# A nanobody on the helical face of a tetratricopeptide repeat protein

The surface covered by this nanobody lay almost entirely on the helices of a tetratricopeptide repeat protein. It combined aromatic and leucine side chains with glutamines, arginines and glutamates. All structures and changes in binding described here were computed, and none was measured at the bench.

Target, possibly one domain of the protein: MYQESLKISKELGDRSGIVRTLWQMGQIFQEKGNYKEALRCYHNASAIFYELDLPYKDLAGRLIAALKEEIGDALFDKYYEEVTADE

Starting nanobody: QVQLVQSGGGLVQAGGSLRLSCAASVRSFGLIPVGWYRQAPGKQRELVADIAGSSNTRYADSGKGRFTISRDNAKNTVYLQMNRLKPEDTAVYYCHAVDPALDEPEAWGQGTQVTVSS

Computed backbone of the complex, before any changes:
Amino acid sequence: MYQESLKISKELGDRSGIVRTLWQMGQIFQEKGNYKEALRCYHNASAIFYELDLPYKDLAGRLIAALKEEIGDALFDKYYEEVTADE
Amino acid sequence: QVQLVQSGGGLVQAGGSLRLSCAASVRSFGLIPVGWYRQAPGKQRELVADIAGSSNTRYADSGKGRFTISRDNAKNTVYLQMNRLKPEDTAVYYCHAVDPALDEPEAWGQGTQVTVSS
Repeated sequence: MYQESLKISKELGDRSGIVRTLWQMGQIFQEKGNYKEALRCYHNASAIFYELDLPYKDLAGRLIAALKEEIGDALFDKYYEEVTADE
Repeated sequence: QVQLVQSGGGLVQAGGSLRLSCAASVRSFGLIPVGWYRQAPGKQRELVADIAGSSNTRYADSGKGRFTISRDNAKNTVYLQMNRLKPEDTAVYYCHAVDPALDEPEAWGQGTQVTVSS
């Protein structure tokens, strides 16, 4: 039990570094107009924020909502389906 | 770490206008959400407006229709244009950004006093 909890905490620590990279990449993709890959980055970062119970869940949701407004519902829904298909 | 430097503000008569600026001193904001908050004496800090992405804006009811938030990424700057100011808008205004990619994700500007005389 304790050994498993420590193991999970180590994995969560590694995922924290991954989420920081995803966050940075998502902003770069969005700035360059690659909205599908921006969404992928933000979606994956959001999942990690939720998994780690970090206080950035609302921030990620805000960027995803902003992206939806920028590209429109139809294109957003298409990209969202494509991004989540590999999960 | 992001350092936020504010400018603008000051004393203005009711009905007047001010533009507040919030610049990132060391790095581009990118498209991260940036917000303006205000705090009047004896009150809690409250959101005034924020912007996410290039144009996704939100406004608190207190400034809706009078305030406009915008960003200029070429200048690493977010603006709050405040029109038709009222004495009730008197407060210290703070810009705020959160970037989870940083060791210290949260950054606040130093604060800018806005005083609206009747």

Numbering runs sequentially along each chain, without an antibody scheme. At the start, the binder's CDR1 loop touched target Q30 and L59, and CDR2 gathered around target R62, A66 and E69. CDR3 covered target W23, F49, Y56 and L59 and reached R20 and Q24.

## CDR1 and CDR2 at the polar residues

The first change, S28→H, replaced a CDR1 serine that had no lasting contact with the target. Predicted binding was better than that of the starting design, and the variant became the current lead. The histidine rested against target Q27, which also gained packing from binder L31 and a hydrogen bond from binder D99. This gathering around Q27 apparently outweighed the withdrawal of binder P100 from target F49 and Y56.

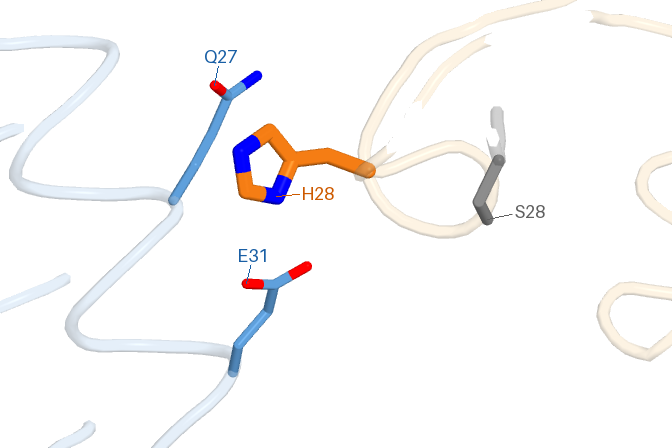
S28→H beside target Q27 and E31, with the old binder laid onto the new pose, the old side chain gray, the new one orange and target residues blue. In every panel, a dashed line is a polar contact in that particular model; some don't hold up in repeat predictions, and the text doesn't count them.

L31→M/N56→L altered a CDR1 leucine lying against target Q27, Q30 and E31, and a CDR2 asparagine hydrogen-bonded to target R62 and E69. The variant was expected to bind more weakly than the current lead. Methionine kept the same partners, while the new leucine touched target R62, A65 and A66 but retained only the backbone hydrogen bond to R62. The lost polar bonds were the likelier cause, although neither change was tested alone.

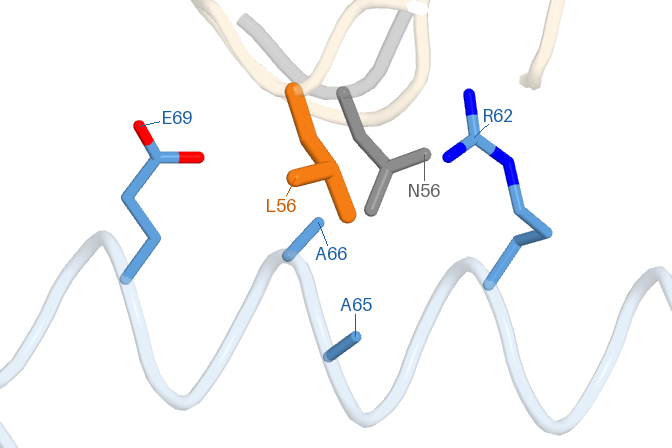
N56→L among target R62, A65, A66 and E69.

D50→Q removed the charge from a CDR2 aspartate that formed a salt bridge with target R62. The computed call was far worse. Glutamine still hydrogen-bonded to the arginine, suggesting that a neutral partner could not substitute for the ion pair.

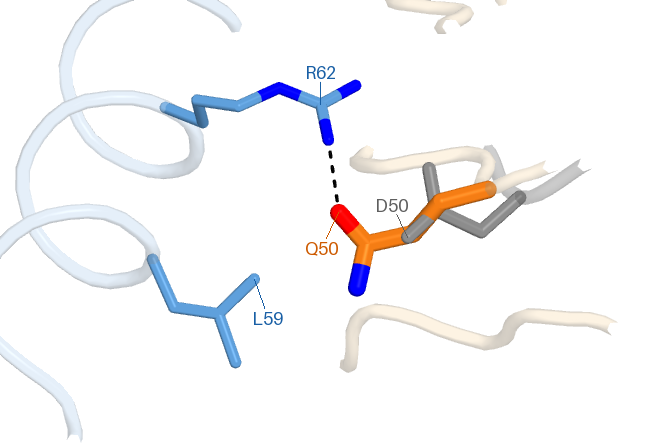
D50→Q with target L59 and R62.

H28→T exchanged the CDR1 histidine resting on target Q27 for threonine. Modelled binding fell far below that of the current lead. Threonine found no stable partner, binder L31 left target Q27 and E31, and binder D99 lost its bond to Q27, while binder P100 returned to target F49 and Y56. Like serine, threonine was probably too short to organize this region.

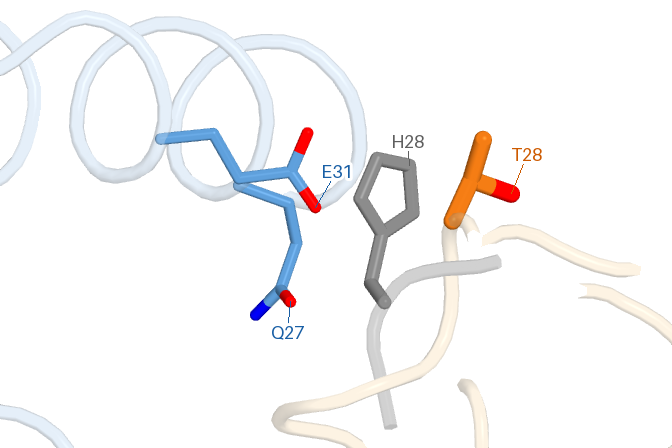
H28→T near target Q27 and E31.

R58→L replaced a CDR2 arginine that lay against target R62 despite their shared positive charge. Weaker binding than the current lead's was predicted. Leucine only grazed R62, though binder N56 gained contact with target A66. The long arginine's packing may have been worth more than relief from repulsion.

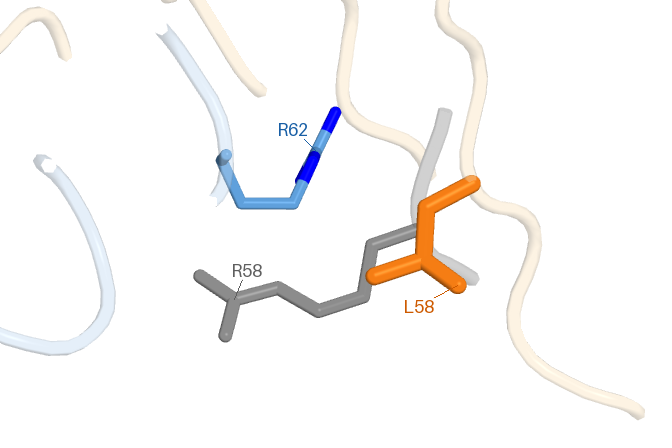
R58→L beside target R62.

## Around target Q27 and R62

In CDR3, D99→S shortened the aspartate that hydrogen-bonded to target Q27. The prediction came out far worse. The nanobody could no longer be placed reliably, so there were no new contacts to explain the result.

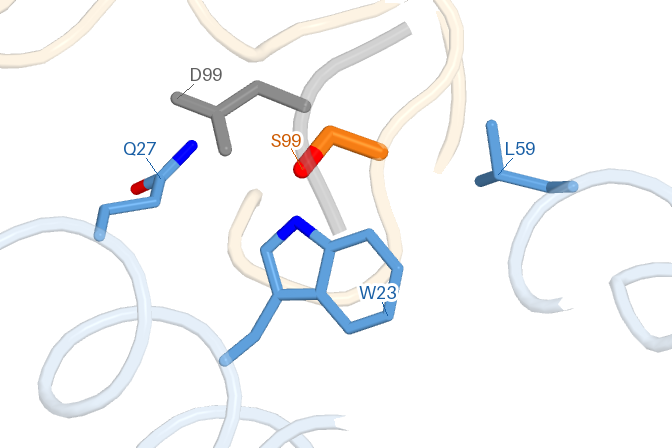
D99→S with target W23, Q27 and L59.

L31→Y put an aromatic ring where the CDR1 leucine met target Q27, Q30 and E31. Computed binding was much poorer than that of the current lead. Tyrosine kept Q30 and E31 but lost Q27, as did binder H28 and D99, and binder N56 lost its backbone bond to target E69. The ring seemed to disrupt the cluster around Q27, and added packing elsewhere did not compensate.

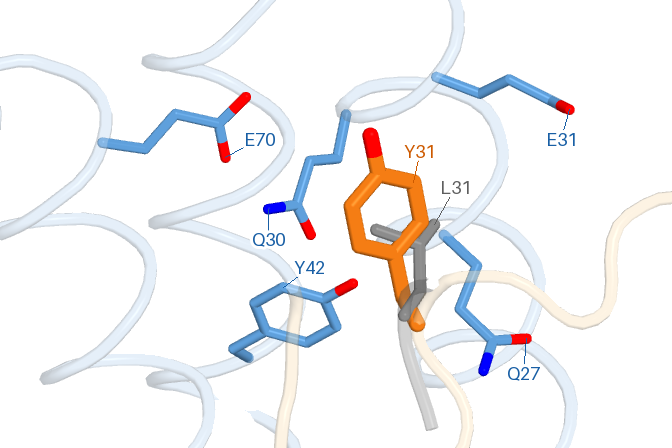
L31→Y among target Q27, Q30, E31, Y42 and E70.

D99→I placed a branched hydrocarbon at the CDR3 position bonded to target Q27. The variant was expected to bind far more weakly than the current lead. No dependable bound arrangement emerged. With serine and isoleucine both failing, the carboxylate probably mattered, either for accepting the hydrogen bond or for shaping the loop.

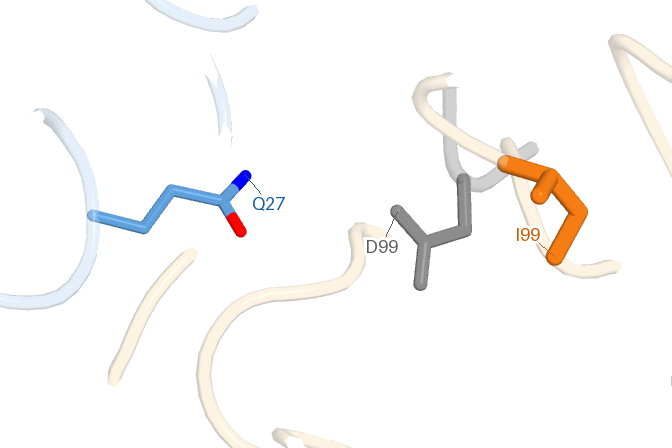
D99→I beside target Q27.

R58→Y substituted tyrosine for the CDR2 arginine alongside target R62. The modelled verdict was far worse. Tyrosine made no persistent contact, and binder N56 lost its backbone bond to target E69, although binder P100 regained target F49. A rigid ring apparently could not follow the flexible arginine's path.

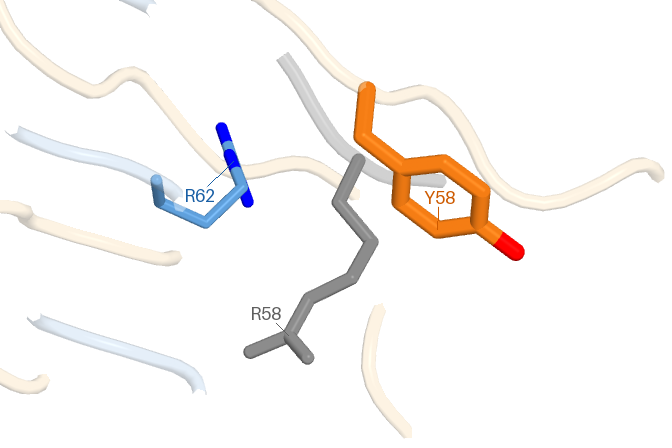
R58→Y beside target R62.

N56→Y/L102→Y changed the CDR2 asparagine bonded to target R62 and E69, together with a CDR3 leucine that skimmed target R20. Predicted binding was worse than that of the current lead. The CDR2 tyrosine lay on target A65, A66 and E69 without hydrogen bonds, and the other merely brushed R20. Bonds from binder S55 to target E69 and binder D99 to target Q27 also disappeared. Trading polar bonds for packing again looked costly, but the share of each change remained unknown.

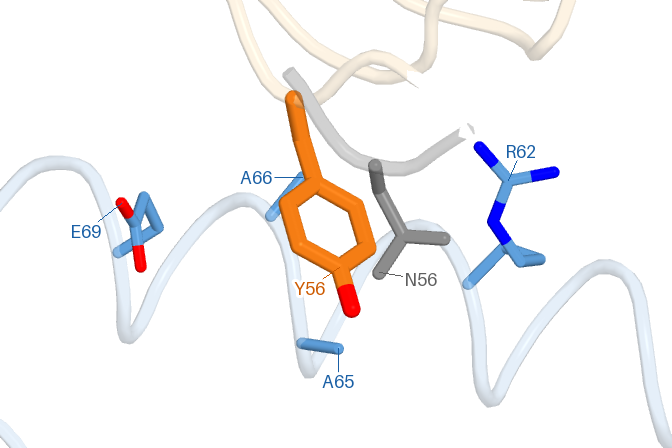
N56→Y among target R62, A65, A66 and E69.

## CDR3, the hydrophobic patch and their neighbors

P100→V replaced the CDR3 proline seated on target W23 and L59. Much weaker binding than the current lead's was expected. The binder's position became uncertain. Valine may have surrendered proline's constraint on the backbone without enough in return, though no contacts were available to confirm this.

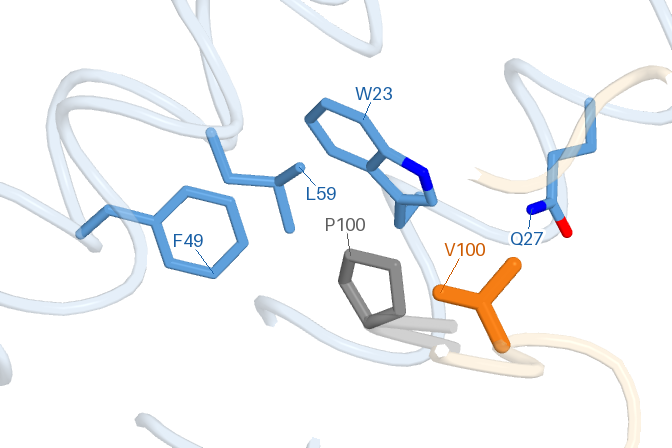
P100→V laid onto the earlier pose, with target W23, Q27, F49 and L59.

L102→P introduced proline at a CDR3 position in only glancing contact with target R20. The computed call was far worse. No trustworthy complex was obtained. Because the leucine touched so little, a distorted loop was a likelier explanation than lost packing.

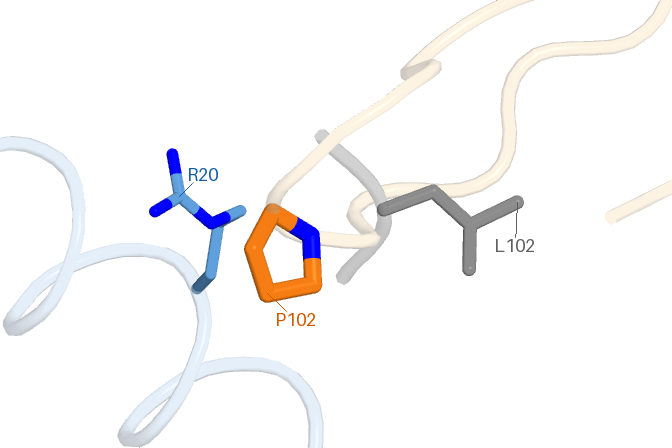
L102→P laid onto the earlier pose, near target R20.

L31→A/D103→M trimmed the CDR1 leucine on target Q27, Q30 and E31 and replaced the CDR3 aspartate salt-bridged to target R20. Modelled binding was far worse than that of the current lead. Alanine scarcely reached the surface, and methionine lay against R20 with no charge to pair. Binder D99 lost its bond to Q27, and binder N56 its backbone bond to target E69. Either change could have been responsible.

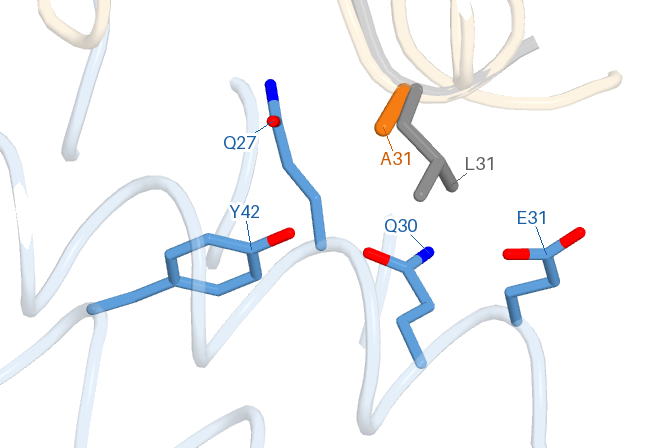
L31→A with target Q27, Q30, E31 and Y42.

P100→L exchanged the CDR3 proline on target W23 and L59 for leucine. The variant was predicted to bind more strongly than the current lead and took its place. Leucine kept both partners and added target F49, Y56, A60 and L63. Longer than valine and branched farther from the backbone, it probably filled a hydrophobic hollow that proline had only partly occupied.

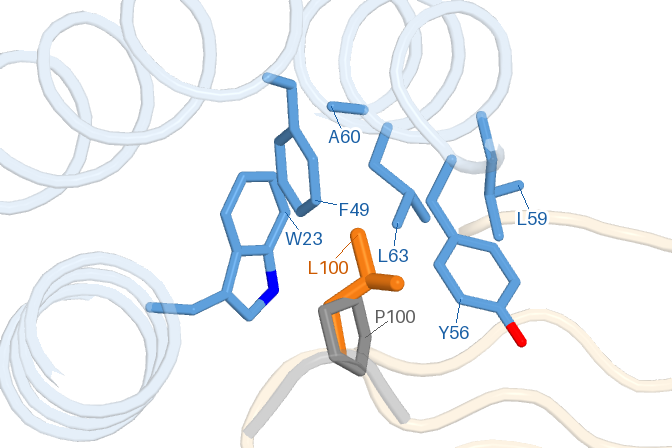
P100→L among target W23, F49, Y56, L59, A60 and L63.

A101→Q/P105→T made two CDR3 residues polar, an alanine touching target Q24 and a proline touching target Y56. The prediction was far worse. The binder had no well-defined placement, leaving open whether crowding at 101, loosening at 105 or both were to blame.

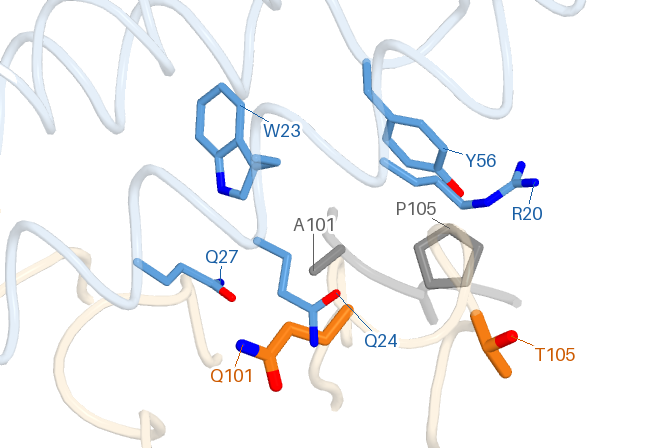
A101→Q/P105→T laid onto the earlier pose, with target R20, W23, Q24, Q27 and Y56.

## The polar flanks

L31→F replaced the CDR1 leucine against target Q27, Q30 and E31 with phenylalanine. Computed binding was far below that of the current lead. The nanobody shifted, with the new residue against target Q24, Q27 and I28 and making backbone hydrogen bonds to W23 and Q27. Other backbone bonds formed, but binder H28 left target Q27, binder P33 left target L63, and binder N56 lost a bond to target E69. As with tyrosine, a ring seemed unable to fit without disturbing other contacts.

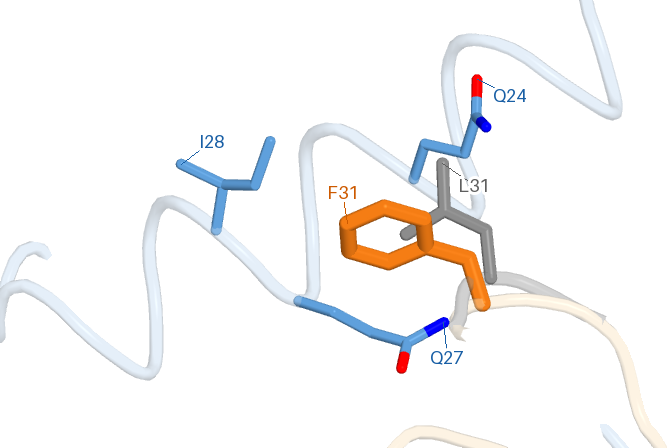
L31→F with target Q24, Q27 and I28, the old binder laid onto the new pose.

S55→H/D103→E changed a CDR2 serine hydrogen-bonded to target E69 and the CDR3 aspartate that both touched and salt-bridged target R20. The variant was expected to bind more strongly and became the current lead. Histidine only brushed E69, and glutamate lay along R20 without the salt bridge. These contacts did not explain the gain, and neither change could be credited alone.

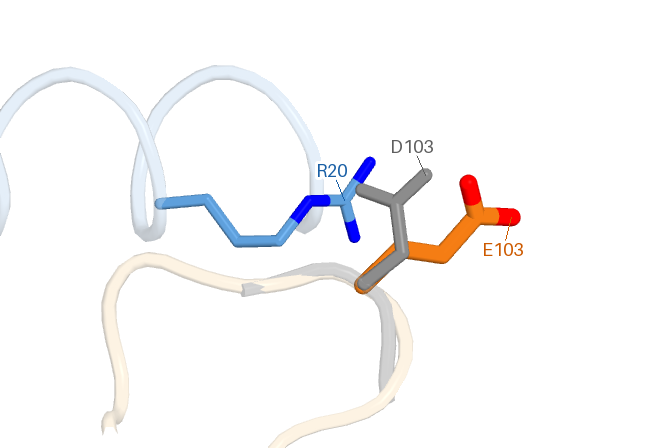
D103→E beside target R20.

I51→Y/R58→E altered a CDR2 isoleucine that grazed target R62 and reversed the charge of the arginine lying against it. The modelled verdict was worse. Neither new residue held a contact, and binder N56 lost a hydrogen bond to target E69. Opposite charge produced no salt bridge, and lost arginine packing may again have mattered, though the tyrosine could also have contributed.

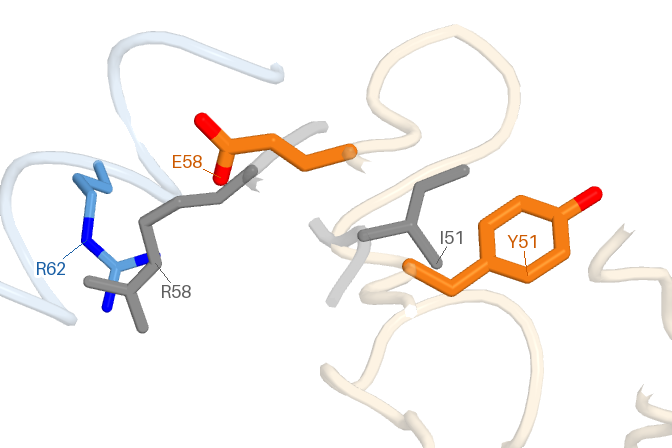
I51→Y/R58→E near target R62.

## The interface as a whole

The best design carried S28→H/S55→H/P100→L/D103→E. Its predicted binding was far better than that of the start, and its interface was modelled with confidence.

Final nanobody: QVQLVQSGGGLVQAGGSLRLSCAASVRHFGLIPVGWYRQAPGKQRELVADIAGSHNTRYADSGKGRFTISRDNAKNTVYLQMNRLKPEDTAVYYCHAVDLALEEPEAWGQGTQVTVSS

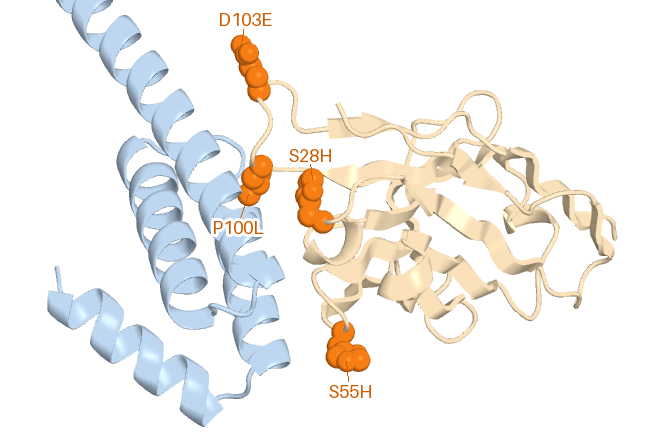
The final complex, with the target pale blue, the binder pale orange and side chains that differ from the start as orange spheres.

The predictions favored leucine at binder position 100, reaching target W23, F49, Y56, A60 and L63, with binder P33, V98 and P105 covering adjoining hydrophobic surface. Around target Q27, Q30 and E31, they favored leucine at binder 31, a hydrogen-bonding aspartate at 99 and histidine at 28, whose contact in the final model was a backbone hydrogen bond to E31. At target R62 and E69, they preferred a charged aspartate at binder 50, a hydrogen-bonding asparagine at 56 and, despite its like charge, arginine at 58. Histidine at 55 and glutamate at 103 were supported only as a pair.

The predictions disfavored aromatic rings at binder 31, small hydroxyl side chains at 28, loss of the carboxylate at 50 or 99, valine at 100 and proline at 102. Paired changes also cautioned against replacing the amide at 56 with hydrophobic bulk, or making 101 and 105 polar together.